Client: What is the target?

Consultant: It is the cell division protein FtsB from Actinoplanes. The site is a helical surface mixing small and hydrophobic side chains with glutamates.

Client: The target sequence, perhaps a single domain, is MGAEPDQLELDQKIADLEAQVQGLRSRIGERADGPTDAAEASLLLTEIAEQEAILAALTARRDEIKERPVR

The starting minibinder, 93 residues long, is DELVEEIERERRYRRRALQNIVPNNDDTDTTIKILKITIESLETIVKILEKQAEKTGSRALRQAARFIKRVIRILKRILRRLERRQRRRRRRQ

How should I read your answers?

Consultant: The structures are computed, so every effect on binding is a prediction, not a measurement. Mutations are always in the binder, and each design is built on and compared with the best design so far.

Client: What about p.Leu3Ala/p.Arg11Glu? Leu3 rests on target Ala57, while Arg11 lies against target Ile54 and forms salt bridges with Glu47 and Glu50.

Consultant: The pair is predicted to weaken binding and is dropped. Ala3 hardly reaches target Ala57, and Glu11 puts a negative charge beside target Glu50. Repulsion and reduced packing could both contribute.

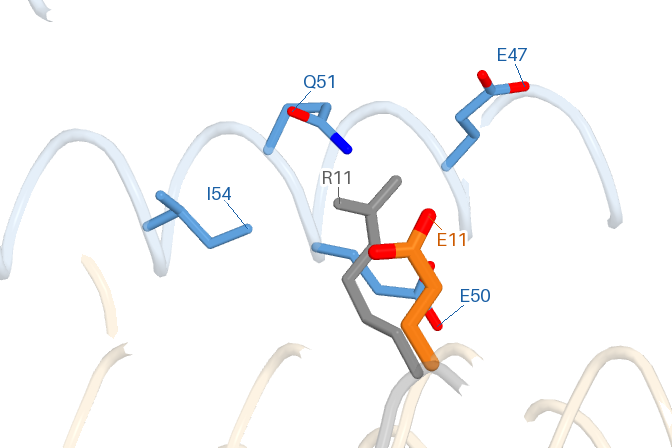
Binder p.Arg11Glu near target Glu47, Glu50 and Ile54, with the old side chain gray, the new one orange and target residues blue. Each close-up shows one of several predicted models, with close polar atoms joined by dashes; some don't hold up in repeat predictions, and the text doesn't count them.

Client: And p.Arg14Tyr/p.Ala60Arg/p.Ala64Asn/p.Ile78Phe? Arg14 pairs with target Glu47 and Glu50, and binder Ala60 meets target Ala56 and Thr59. Ala64 and Ile78 only graze the target.

Consultant: This scores far below the start and is discarded. No reliable binding arrangement emerges, so contacts cannot identify the cause.

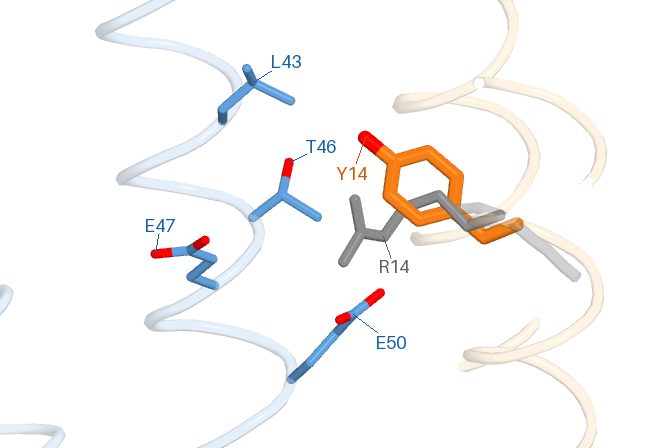
Binder p.Arg14Tyr with target Thr46, Glu47 and Glu50.

Client: In p.Leu35Ile/p.Leu82Gln, Leu35 starts against target Ser42, and Leu82 has no steady partner. What happens?

Consultant: The modelled interface improves, and both mutations are kept. Ile35 eases away from target Ser42, Gln82 reaches target Ala38, and binder Val71 picks up target Ala49. The added contacts may explain the gain.

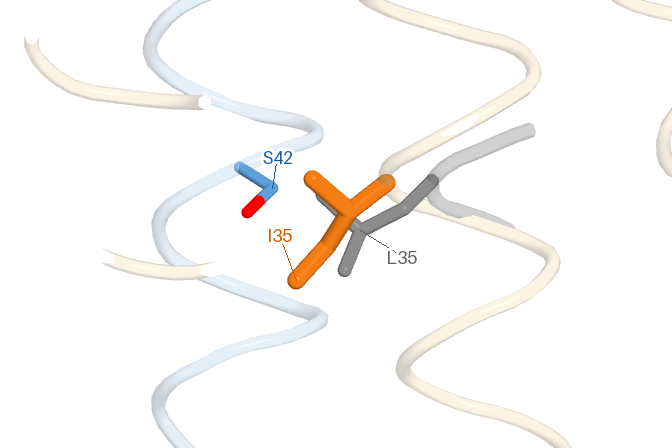
Binder p.Leu35Ile beside target Ser42.

Client: How about p.Asp1Ile/p.Ile34Met/p.Leu49Phe/p.Arg85Tyr? Asp1 forms a salt bridge with target Arg61. Ile34, Leu49 and Arg85 meet target Leu43, Ala53 and, faintly, Pro35, respectively.

Consultant: It is predicted to bind worse, so none stays. Met34 adds target Ala39, Phe49 keeps Ala53, and Tyr85 has no partner. Ile1 still touches target Arg61 but cannot pair with its charge, one possible cost.

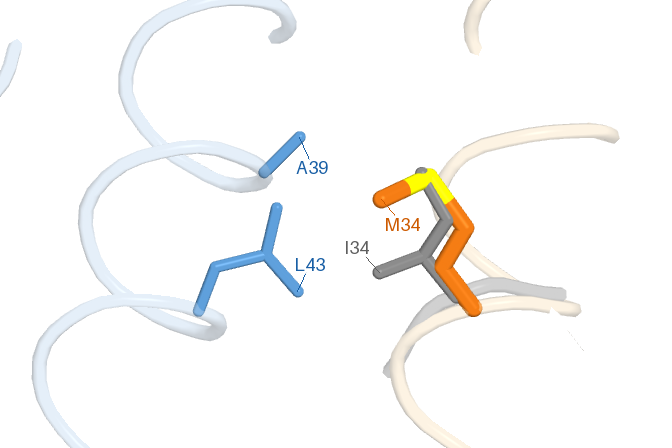
Binder p.Ile34Met with target Ala39 and Leu43.

Client: What of p.Glu8Arg/p.Ile35Arg/p.Leu61Phe/p.Val71Met? Glu8 and Ile35 brush target Ile54 and Ser42. Leu61 covers target Ala56 and Ala60, and Val71 target Leu45 and Ala49.

Consultant: The modelled interface deteriorates, and the set is dropped. Arg8 pairs with target Glu50, Arg35 hydrogen-bonds to the backbone of target Ala32, Phe61 adds target Ala57, and Met71 moves to target Ile48. However, the binder shifts and loses packing at its Leu3, Ile7 and Thr31, which may outweigh those gains.

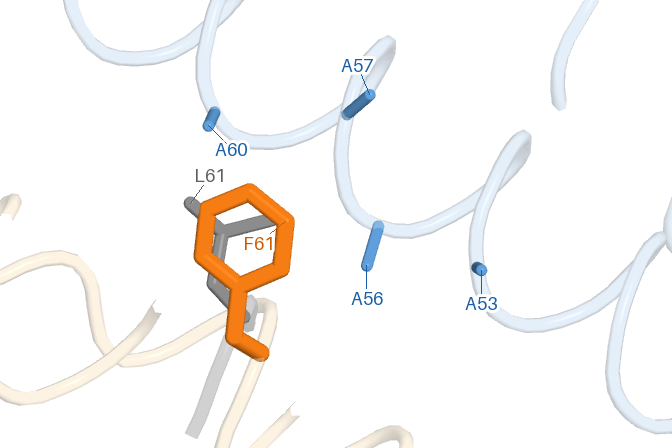
Binder p.Leu61Phe with target Ala56, Ala57 and Ala60.

Client: And p.Ile45Tyr/p.Ser58Thr? Ile45 skims target Glu50 and Ala53, and Ser58, in a loop, skims target Ala60.

Consultant: They are predicted to weaken binding greatly and are rejected. Tyr45 hydrogen-bonds to target Glu50 and Thr58 settles on target Ala60, but binder Leu42 and Val71 both lose target Ala49. The ring may prop the helices apart.

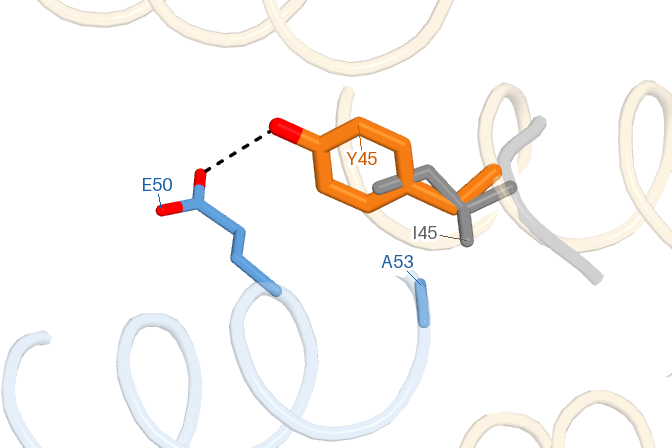
Binder p.Ile45Tyr near target Glu50 and Ala53.

Client: What about p.Ile35Phe/p.Ile45Met? The isoleucines make only light contact, Ile35 with target Ser42 and Ile45 with target Glu50 and Ala53.

Consultant: This scores below the best design so far and is set aside. Both replacements pack more fully, Phe35 adding target Ala39, yet binder Thr31 and Ile34 lose their contacts. Extra bulk plausibly displaces neighbors.

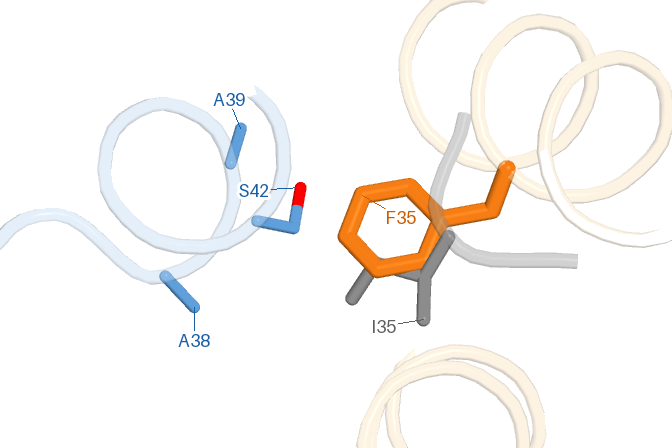
Binder p.Ile35Phe with target Ala38, Ala39 and Ser42.

Client: In p.Ser41Gly/p.Arg85His, the old residues just reach target Glu50 and Pro35, respectively. Does that matter?

Consultant: The mutations are predicted to be harmless, but are not adopted. Neither replacement holds a steady contact, suggesting those faint touches contribute little.

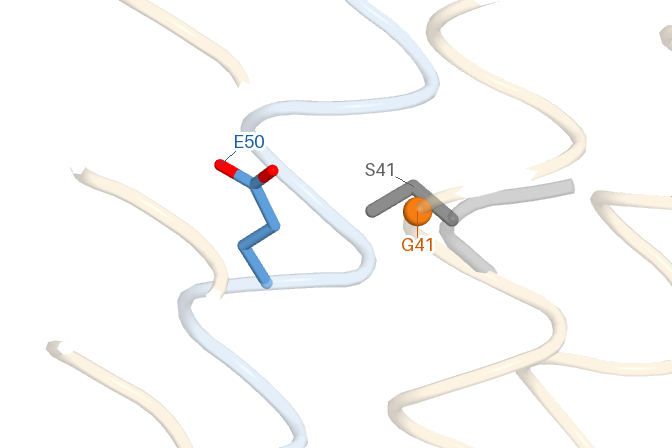
Binder p.Ser41Gly near target Glu50.

Client: And p.Ile34Val/p.Ile45Val/p.Ile74Val/p.Leu75Glu? Ile34 meets target Leu43, and Leu75 target Ser42 and Leu45. Ile45 grazes target Glu50 and Ala53, and Ile74 target Leu45.

Consultant: It scores about level, so nothing carries forward. Val34 adds target Ala39, Val45 brushes Ala53, and Val74 lies against target Leu45. Glu75 loses that leucine but hydrogen-bonds to target Thr46, perhaps an even trade.

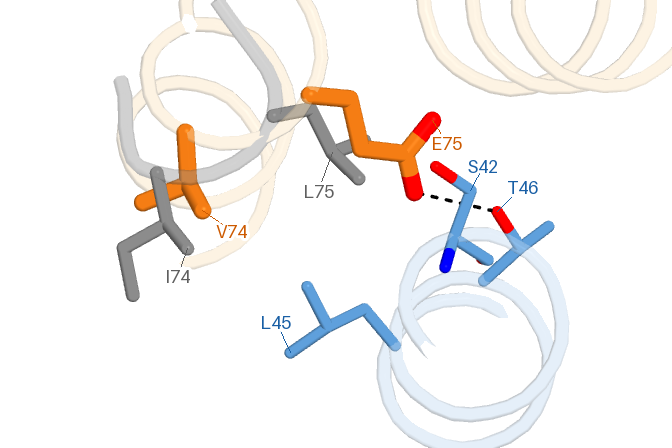
Binder p.Ile74Val/p.Leu75Glu with target Ser42, Leu45 and Thr46.

Client: How does p.Pro23Lys/p.Asp27Thr/p.Thr38Asn/p.Ile74Lys fare? Pro23 and Asp27 lack steady partners, Thr38 sits on target Thr46, and Ile74 brushes target Leu45.

Consultant: The combination is predicted to strengthen binding and becomes the best design so far. Asn38 keeps target Thr46 and hydrogen-bonds to Ser42, Lys74 leans on target Leu45, and binder Ile78 gains target Ala38. Lys23 and Thr27 remain unengaged. An amide suits that hydroxyl-bearing patch, though its contribution is not isolated.

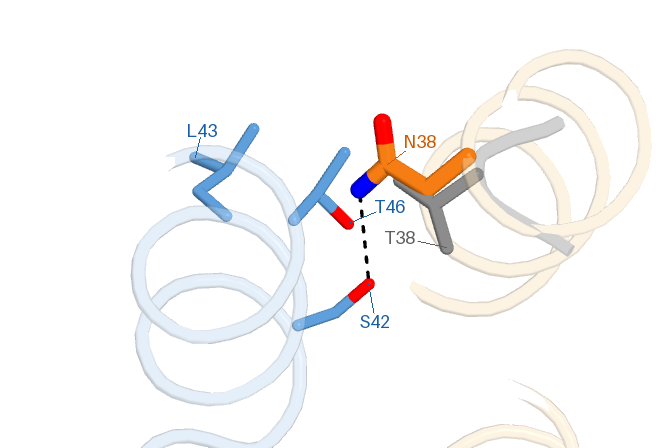
Binder p.Thr38Asn with target Ser42, Leu43 and Thr46.

Client: What about p.Glu8Lys/p.Arg14Gln? Glu8 rests on target Ile54, and Arg14 touches target Thr46 while bridging to Glu47 and Glu50.

Consultant: Predicted binding is essentially unchanged, and neither is kept. Lys8 retains target Ile54, while Gln14 gives up both salt bridges. They may be dispensable, or offset by a new hydrogen bond from binder Asn38 to target Thr46.

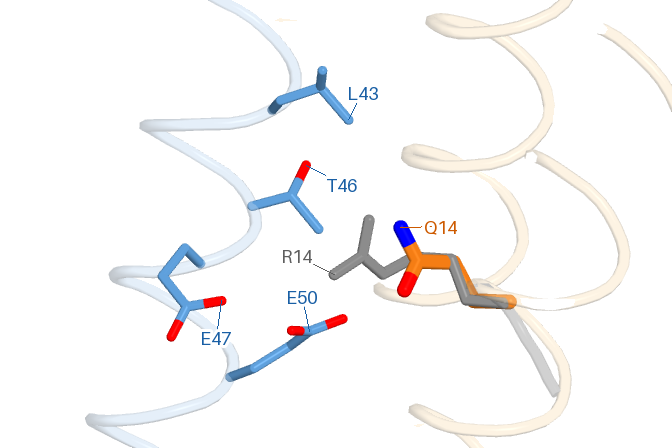
Binder p.Arg14Gln with target Thr46, Glu47 and Glu50.

Client: And p.Arg11Ile/p.Arg70Gln? Arg11 has its salt bridges to target Glu47 and Glu50 and packs against Ile54, while Arg70 has no steady contact.

Consultant: The design scores about the same and is not retained. Ile11 still packs against target Glu50 and Ile54, and Gln70 stays free. Position 11 apparently needs no positive charge, so the earlier glutamate may have suffered more from repulsion than from lost bridges.

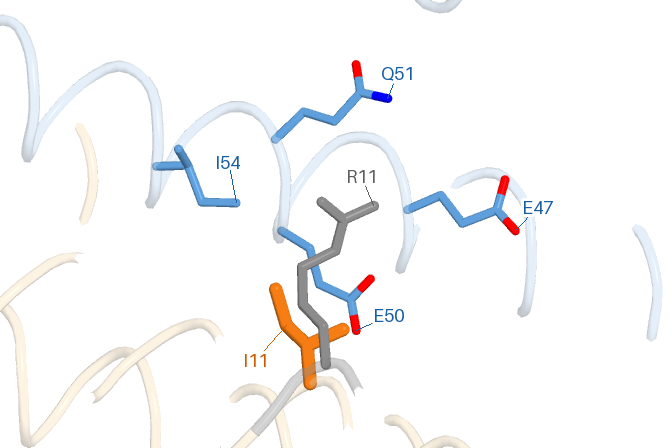
Binder p.Arg11Ile with target Glu47, Glu50 and Ile54.

Client: What does p.Glu8Val/p.Arg14His do to those same contacts, Glu8 with target Ile54 and Arg14 with target Thr46, Glu47 and Glu50?

Consultant: The modelled interface holds steady, and the mutations are left behind. Val8 scarcely reaches target Ile54. His14 hydrogen-bonds to target Glu50, which also pairs with binder Arg15, possibly compensating.

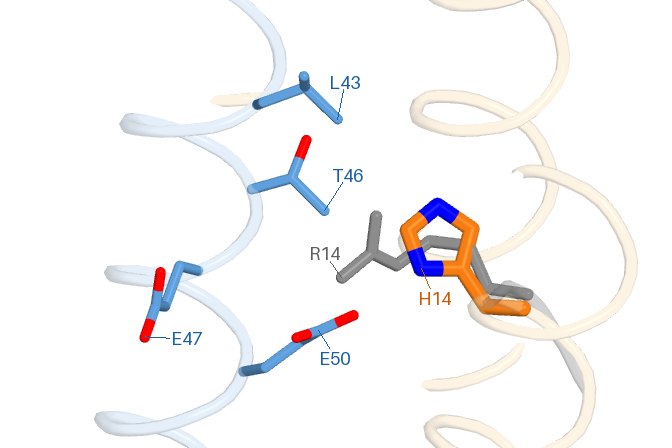
Binder p.Arg14His with target Thr46, Glu47 and Glu50.

Client: How about p.Thr31Tyr/p.Ile45Phe? Thr31 covers target Ala38 and Ala39, and Ile45 skims target Glu50 and Ala53.

Consultant: These are predicted to be harmful and are dropped. Tyr31 keeps only target Ala39, Phe45 presses on target Glu50, and binder Asn38 switches its hydrogen bond from target Ser42 to Thr46. Again, rings may fit this shallow surface poorly.

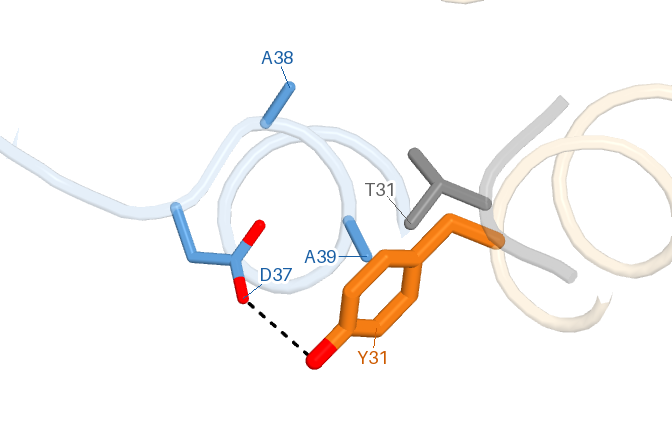
Binder p.Thr31Tyr with target Asp37, Ala38 and Ala39.

Client: And p.Leu3Lys/p.Glu8Ala/p.Phe67Leu/p.Ile68Pro? Leu3 and Glu8 meet target Ala57 and Ile54. Phe67 spans target Arg25, Ile48, Ala49 and Glu52, and Ile68 target Ala49 and Ala53.

Consultant: It is predicted to bind worse and goes no further. Lys3 keeps its partner, Ala8 loses contact, Leu67 retains only target Ala49 and Glu52, and Pro68 hardly touches. Proline lacks the backbone hydrogen a helix uses, so distortion could explain why packing also slips elsewhere.

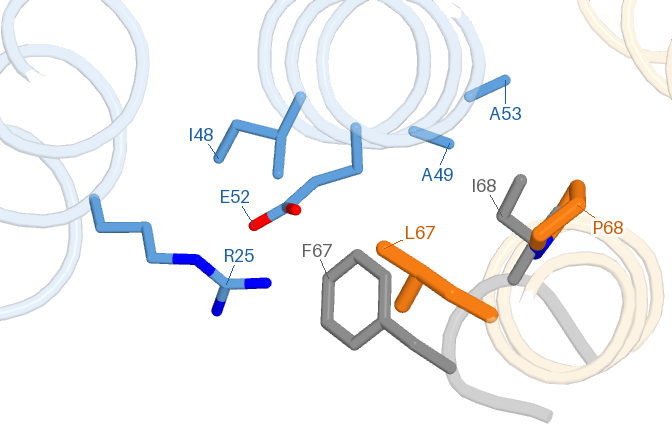
Binder p.Phe67Leu/p.Ile68Pro with target Arg25, Ile48, Ala49, Glu52 and Ala53.

Client: What of p.Ala60Gln/p.Gln82Arg? Binder Ala60 touches target Thr59, and Gln82 target Ala38.

Consultant: The pair is predicted to be harmless, without being adopted. Gln60 adds hydrogen bonds to target Asp63 and the backbone of target Ala60, while Arg82 loses contact. The effects may cancel.

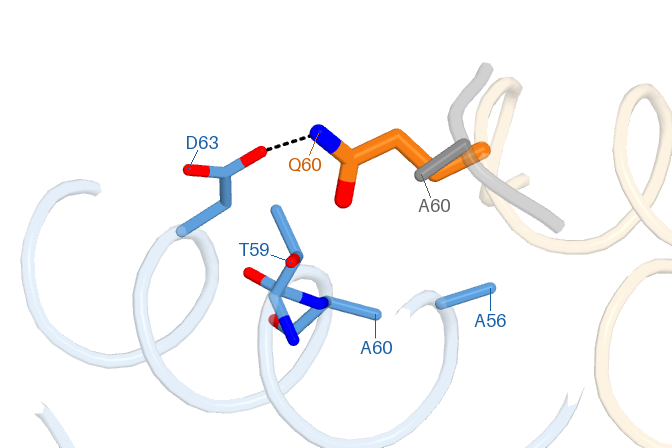
Binder p.Ala60Gln with target Thr59, Ala60 and Asp63.

Client: And p.Ile45Val/p.Phe67Val? Ile45 lightly touches target Glu50 and Ala53, while Phe67 spans target Arg25, Ile48, Ala49 and Glu52.

Consultant: This scores level with the best design so far, which stands. Val45 just reaches target Ala53 and Val67 target Glu52. The ring's broad contact seems dispensable, though binder Ser41 gains a hydrogen bond to target Glu50.

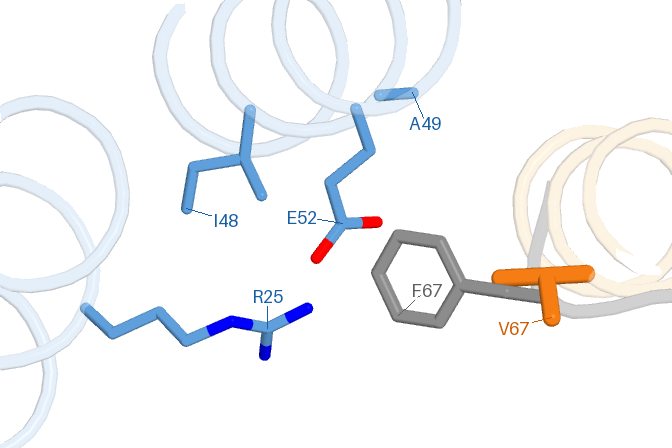
Binder p.Phe67Val with target Arg25, Ile48, Ala49 and Glu52.

Client: How does p.Ile45Leu/p.Leu49Pro fare? Ile45 grazes target Glu50 and Ala53, and Leu49 sits on that alanine.

Consultant: Together they are predicted to be helpful, and both carry forward. Binder Leu45 packs against target Glu50, but Pro49 has no steady contact and binder Ile68 loses target Ala49. Leucine may fit well here, yet the contacts do not really explain the gain.

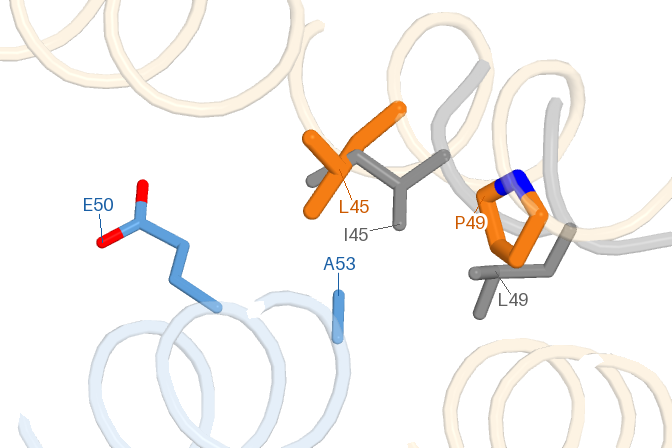
Binder p.Ile45Leu/p.Leu49Pro near target Glu50 and Ala53.

Client: What about p.Val4Leu/p.Ile35Leu? Val4 meets target Ile54 and Leu58, and Ile35 brushes target Ala38 and Ser42.

Consultant: Predicted binding barely changes, so neither stays. Leu4 adds target Ala57 and Leu35 settles on target Ser42, while binder Ile78 loses target Ala38. Either aliphatic shape seems acceptable at both positions.

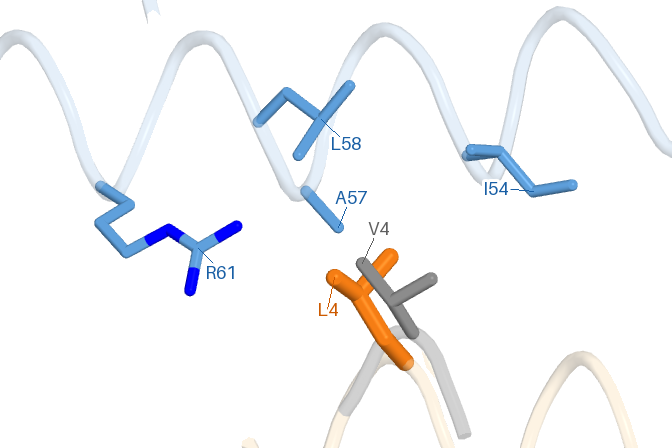
Binder p.Val4Leu with target Ile54, Ala57 and Leu58.

Client: Which design is best overall?

Consultant: The one completed by p.Ile45Leu/p.Leu49Pro scores far above the start, with a confidently modelled interface. Its sequence is DELVEEIERERRYRRRALQNIVKNNDTTDTTIKIIKINIESLETLVKIPEKQAEKTGSRALRQAARFIKRVIRKLKRILRRQERRQRRRRRRQ

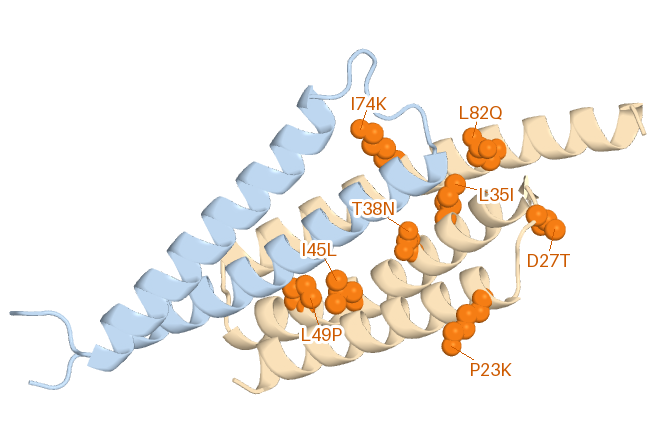
The whole final complex, with the target pale blue, the binder pale orange and side chains differing from the start as orange spheres.

Client: So what does this target want?

Consultant: The predictions favor moderate-sized aliphatic side chains along its helix. Binder Leu3, Val4 and Ile7 cover the target from Ala53 to Leu58, and Leu61 covers target Ala56 and Ala60. Binder Ile34, Leu42, Val71 and Leu75 cover the stretch from target Ser42 to Ala49, and small Thr31 fits target Ala38 and Ala39.

The favored combinations also place binder Asn38 by target Ser42 and Thr46, Lys74 against target Leu45, Gln82 on target Ala38, and binder Leu45 against target Glu50. Binder positions 11 and 14 face glutamates and accept arginine or certain neutral residues, while position 67 can shrink to valine.

The predictions argue against negative charge at binder position 11, rings at 31 or 45, bulk at 35 and proline at 68. Each was changed alongside other residues, so these cautions remain inferences.